Designing an antibody Fv against a Mesorhizobium DUF982 domain-containing protein

Target sequence: MQNPKFIQPVTVRARAQDLETVITDVYECSSFLLRKWPGKRGPSHRAALQACHDASADRKPISSVRRAFALAAREAGILVGQ

Starting Fv, numbered sequentially along each chain: VH: QVQLVQSGAEVKKPGSSVKVSCKASGYNFSLYFMHWVRQAPGQGLEWMGEILPKKNEKDYNQRFKGRVTITADESTSTAYMELSSLRSEDTAVYYCARESMLGALGLDIWGQGTLVTVSS VL: DIVMTQTPLSLSVTPGQPASISCRSSQSLVDSEVSNYLHWYLQKPGQSPQLLIYEGSNRASGVPDRFSGSGSGTDFTLKISRVEAEDVGVYYCMQMLPYKVTFGQGTKLEIK

All structures and effects on binding here are a prediction model's presumably reasonable guesses, not measurements.

1. Q: VL S35 in CDR-L1 has no lasting target contact, and VL Y99 in CDR-L3 grazes target R35. What does VL S35N/Y99N do?
A: The mutant is a better predicted binder and becomes the reference, the design that carries forward. VL N35 lies against target R41 and hydrogen-bonds to the backbone of G39 and R41, while VL N99 stays marginal. An amide plausibly reaches farther than serine's hydroxyl, though neither replacement is tested alone.

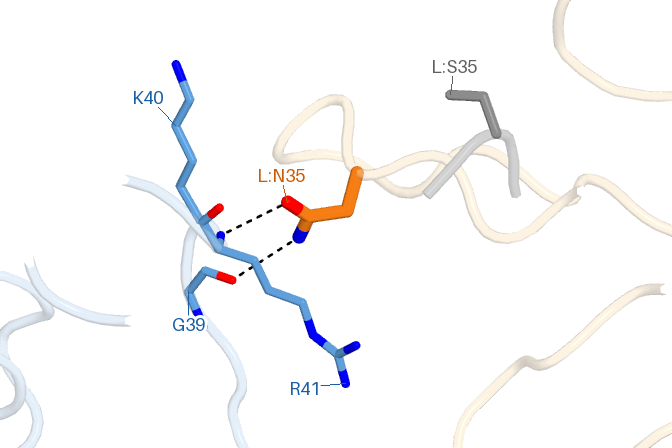
VL S35N near target G39, K40 and R41 (blue), with the old side chain (gray) overlaid on the pose of the new (orange). These views use one predicted model apiece and draw its polar contacts as dashes; the text counts only contacts that most of the models share.

2. Q: VH Y32 in CDR-H1 hydrogen-bonds to target H53, and VL N35 holds the target's G39–R41 loop. How does VH Y32T/VL N35H fare?
A: It is a much poorer predicted binder, with no reliably modelled pose. Threonine may fall short of H53, or histidine may fit the loop badly.

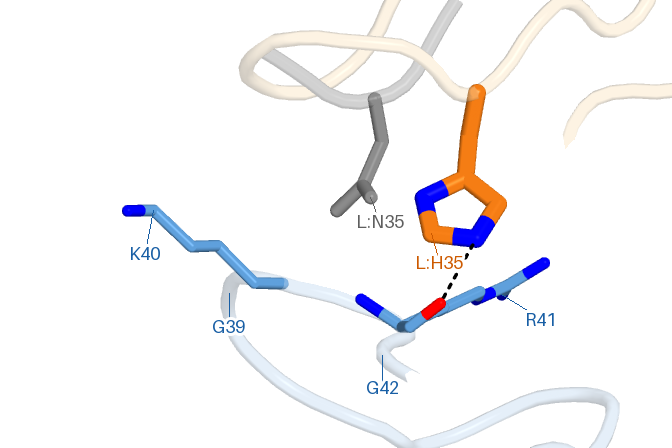
VL N35H beside target G39, K40 and R41.

3. Q: VL E55 in CDR-L2 forms a salt bridge with target R46. What follows from VL E55W?
A: A far poorer predicted binder results. Tryptophan finds no stable partner, and the lost charge pair is the likely cause.

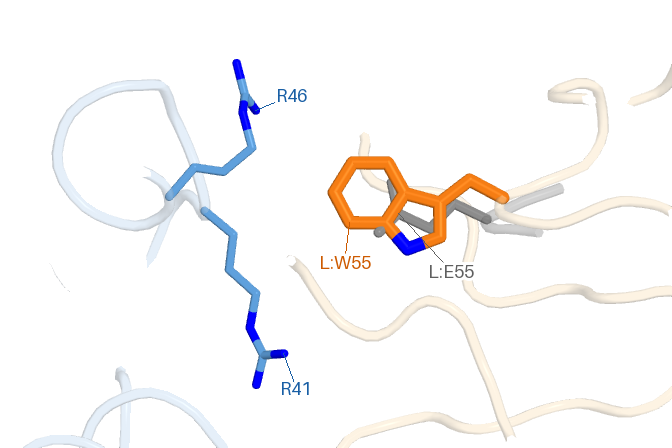
VL E55W with target R41 and R46.

4. Q: VH K55 in CDR-H2 pairs with target D25 and E28, touches Y27 and sits near the like-charged K5. What about VH K55R?
A: Predicted binding is about the same, so the reference stays. Arginine keeps Y27 and the E28 bridge; losing the D25 attraction may be offset by escaping K5.

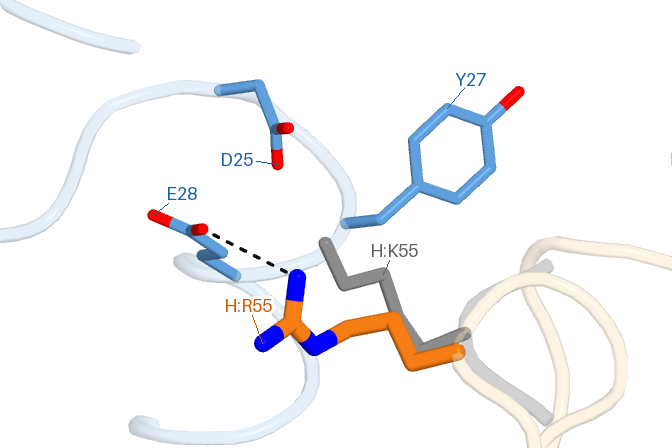
VH K55R among target D25, Y27 and E28.

5. Q: VH F33 in CDR-H1 rests on target L34 and R35, and VH L102 in CDR-H3 on target Q50 and H53. What does VH F33Q/L102Y bring?
A: This is a much poorer predicted binder, and its placement is uncertain. Removing one aromatic ring or crowding in another could each be responsible.

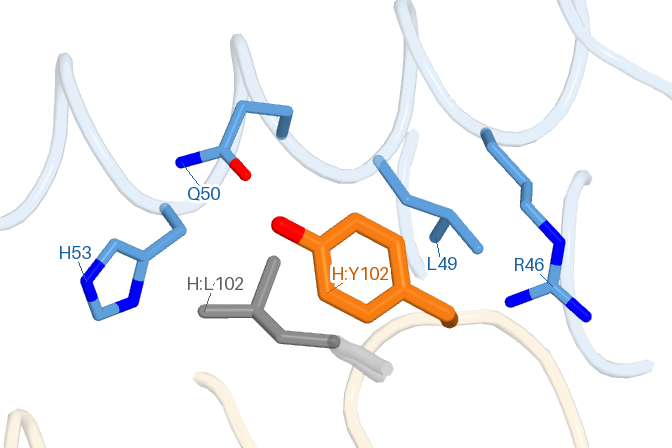
VH L102Y laid onto the reference pose, near target L49, Q50 and H53.

6. Q: VH L31 in CDR-H1 nestles against target Y27 and C52. What happens with VH L31S?
A: The mutant is a far poorer predicted binder. Serine keeps Y27 and hydrogen-bonds to target S56, but loses C52. The new bond apparently cannot repay leucine's hydrophobic packing.

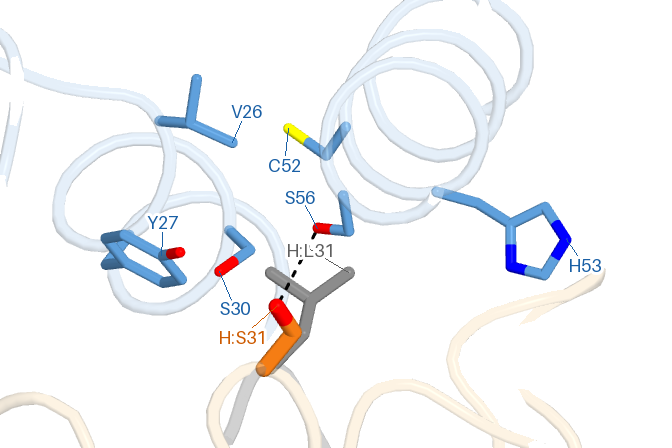
VH L31S with target Y27, C52 and S56.

7. Q: VH K54 in CDR-H2 hydrogen-bonds to the backbone of target M1 and touches N3 and Y27. How does VH K54I compare?
A: It is a much poorer predicted binder. Isoleucine still meets N3 and Y27, but the hydrogen bond goes, as does the bridge from VH K55 to target D25. This site may prefer a longer side chain with a polar tip.

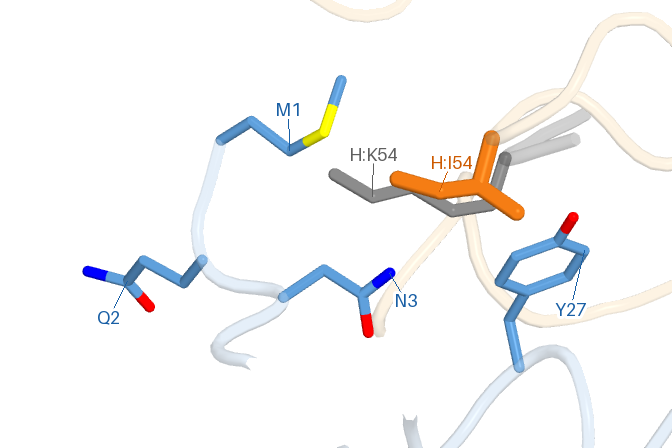
VH K54I near target M1, N3 and Y27.

8. Q: VL P98 in CDR-L3 leans on target R35. What is the effect of VL P98L?
A: Predicted binding hardly changes, and proline stays. Leucine makes no lasting contact, but VL N99 now meets R35, perhaps compensating.

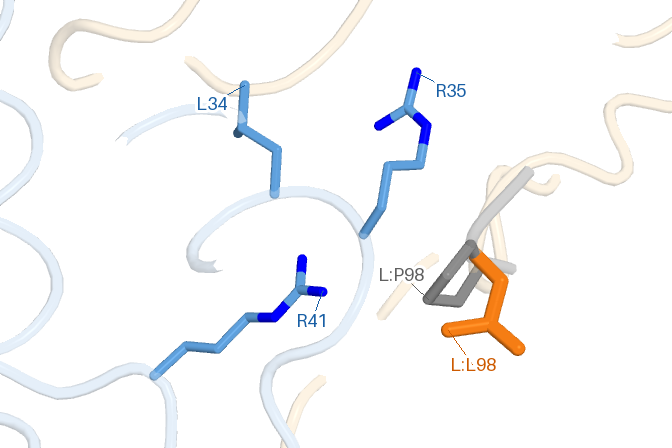
VL P98L with target L34, R35 and R41.

9. Q: VL E55 pairs with target R46. What does VL E55I give?
A: It gives a far poorer predicted binder. Like tryptophan, isoleucine has no steady partner. Two such different shapes faring alike suggest that the missing charge matters more than size.

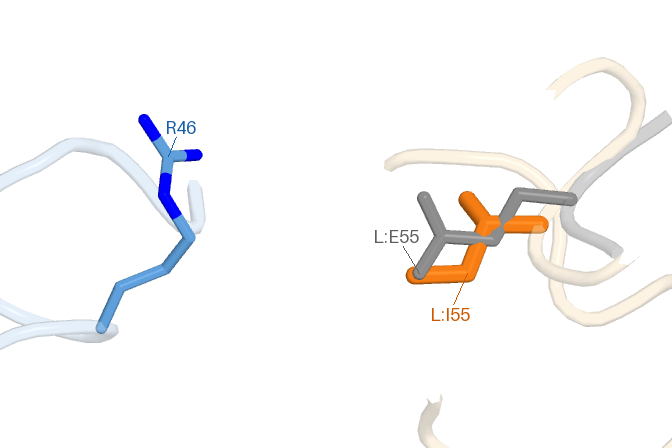
VL E55I beside target R46.

10. Q: In CDR-H2, VH E50 forms a salt bridge with target R35, and VH L52 touches target S31. What comes of VH E50D/L52V?
A: The mutant is a comparable predicted binder and is not kept. Aspartate still pairs with R35, while valine only brushes S31. Shortening seems tolerable here with the charge pair intact.

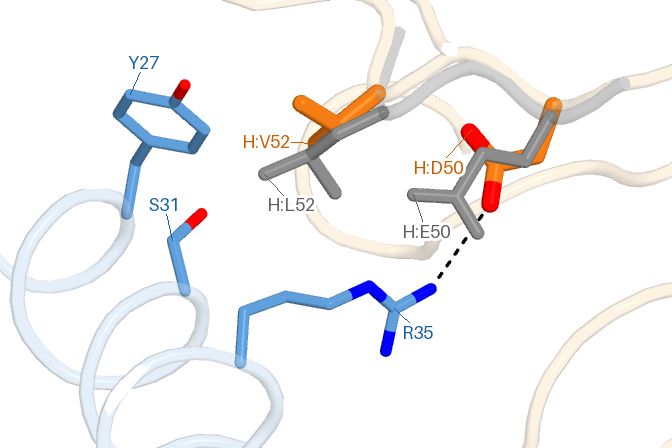
VH E50D/L52V with target Y27, S31 and R35.

11. Q: VH H35 in CDR-H1 only grazes target R35. What about VH H35D?
A: A much poorer predicted binder emerges, without a dependable pose. So faint a contact does not explain this; perhaps another acid near VH E50 and E99 unsettles the binding loops.

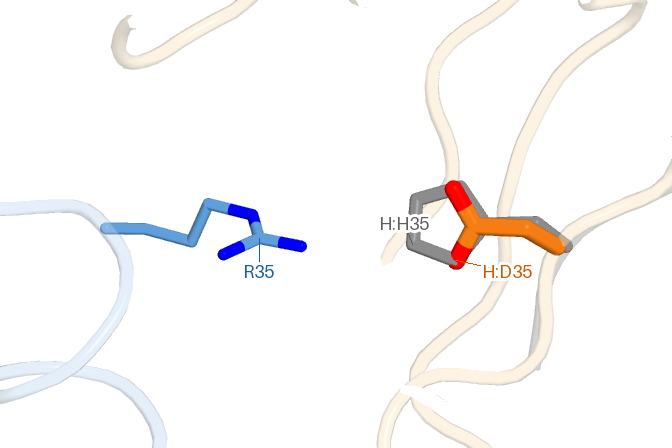
VH H35D near target R35.

12. Q: VH Y32 hydrogen-bonds to target H53, and VH H35 just reaches target R35. How does VH Y32L/H35R do?
A: It is a poorer predicted binder. Leucine meets target L34 and H53, and the new arginine finds no steady partner. The Fv shifts, and VH E50 loses its bridge to target R35, a plausible cost that either replacement could cause.

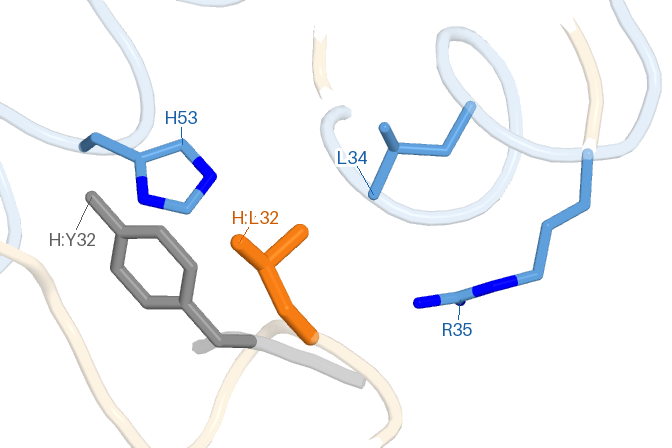
VH Y32L with target L34, R35 and H53.

13. Q: VH K54 reaches the target's M1 backbone, N3 and Y27. What does VH K54Y do?
A: This mutant is a better predicted binder and becomes the reference. Tyrosine lies against Y27 and hydrogen-bonds to target D25, while VH K55 gives up both. Unlike isoleucine, tyrosine combines packing with a polar tip, which may explain the difference.

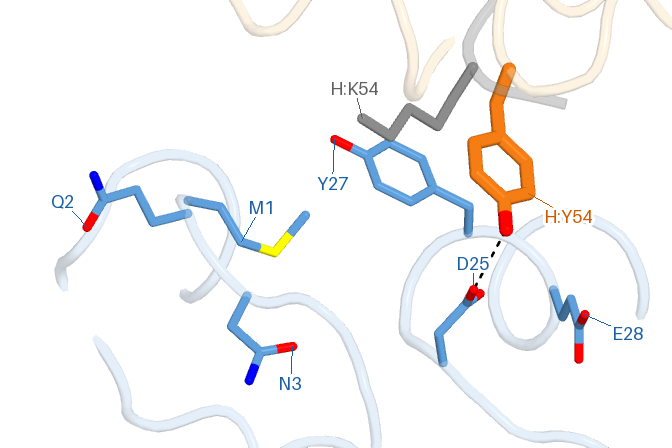
VH K54Y among target M1, N3, D25 and Y27.

14. Q: VH F33 covers target L34 and R35, and VH E99 in CDR-H3 forms a salt bridge with that arginine. What follows from VH F33E/E99D?
A: The result is a far poorer predicted binder. VH E33 touches L34 and pairs with R35, but VH D99 loses contact and the pose moves. A relocated bridge apparently cannot replace the original arrangement of ring and acid.

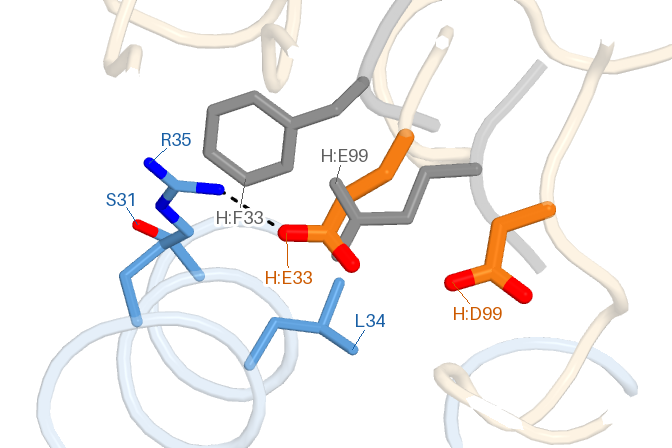
VH F33E/E99D with target S31, L34 and R35.

15. Q: VH L31 sits against target Y27. How does VH L31K fare?
A: It is a much poorer predicted binder, with no trustworthy pose. Taken with the serine mutant, this suggests that the position needs a hydrophobic side chain.

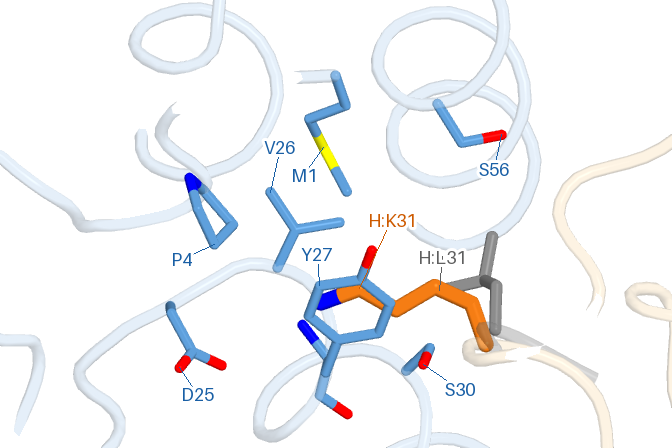
VH L31K laid onto the reference pose, near target V26, Y27 and S56.

16. Q: VH Y32 hydrogen-bonds to target H53, and VH S100 in CDR-H3 skims target L34. What happens with VH Y32R/S100A?
A: The pair makes a poorer predicted binder. Arginine scarcely reaches H53, and alanine has no lasting contact. The lost hydrogen bond may matter, though VH Y32 is never replaced alone.

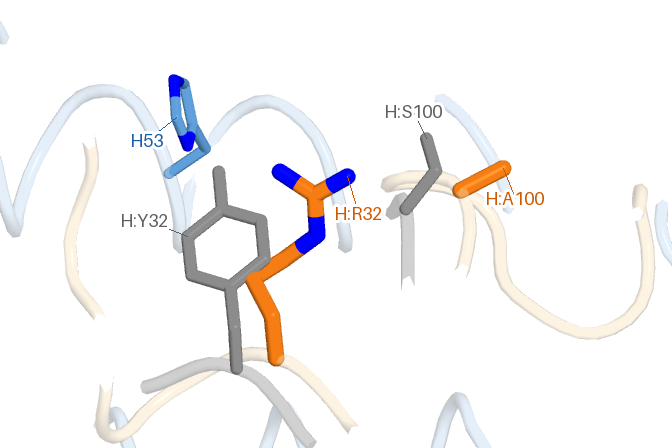
VH Y32R/S100A beside target H53.

17. Q: VH L52 now only brushes target S31, while VH Y54 engages target D25 and Y27. What does VH L52N/Y54R give?
A: It is a better predicted binder and is kept. Asparagine stays marginal at S31, and arginine lies on Y27 without the D25 bond. The contacts do not explain the gain, though arginine's long, polar side chain may suit an aromatic ring near acids. Neither replacement can be credited alone.

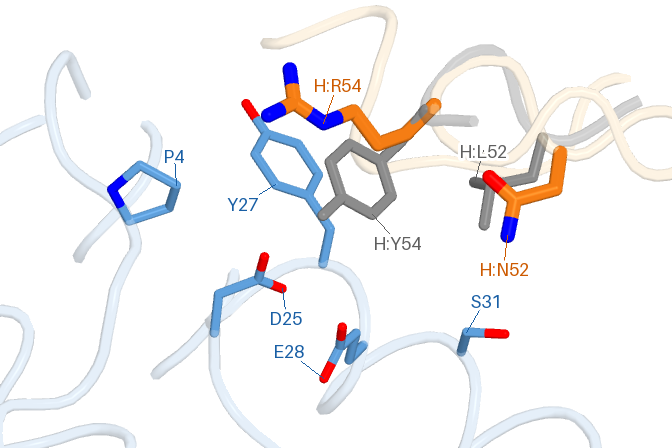
VH L52N/Y54R with target D25, Y27, E28 and S31.

This last mutant is the best overall. It carries VH L52N/Y54R and VL S35N/Y99N and is a far better predicted binder than the start, with a confidently modelled interface.

Final Fv: VH: QVQLVQSGAEVKKPGSSVKVSCKASGYNFSLYFMHWVRQAPGQGLEWMGEINPRKNEKDYNQRFKGRVTITADESTSTAYMELSSLRSEDTAVYYCARESMLGALGLDIWGQGTLVTVSS VL: DIVMTQTPLSLSVTPGQPASISCRSSQSLVDSEVNNYLHWYLQKPGQSPQLLIYEGSNRASGVPDRFSGSGSGTDFTLKISRVEAEDVGVYYCMQMLPNKVTFGQGTKLEIK

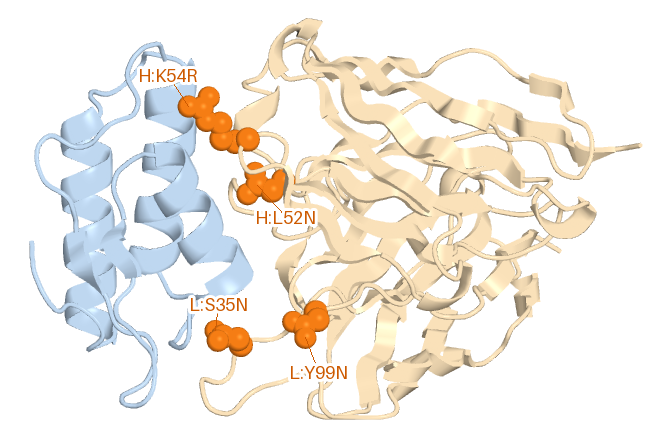
The final complex, with the target pale blue, the Fv pale orange and side chains that differ from the start as orange spheres.

The predictions favor acids facing the target's helical arginines: VH E50 and E99 at R35, and VL E55 at R46. They also favor hydrophobic packing, with VH L31 on target Y27 and C52, VH F33 on L34 and R35, VH M101 on L34 and L49, and VH L102 on Q50 and H53. The preferred designs have tyrosine at VH 32 for target H53, asparagine at VL 35 for the backbone of the target's G39–R41 loop, and a long, polar-tipped side chain at VH 54 against target Y27.

The same predictions argue against polar or charged residues at VH 31, nonpolar ones at VL 55, isoleucine at VH 54 and added charge at VH 35. A new hydrogen bond or salt bridge appears to be a poor trade when it costs existing packing or shifts the pose.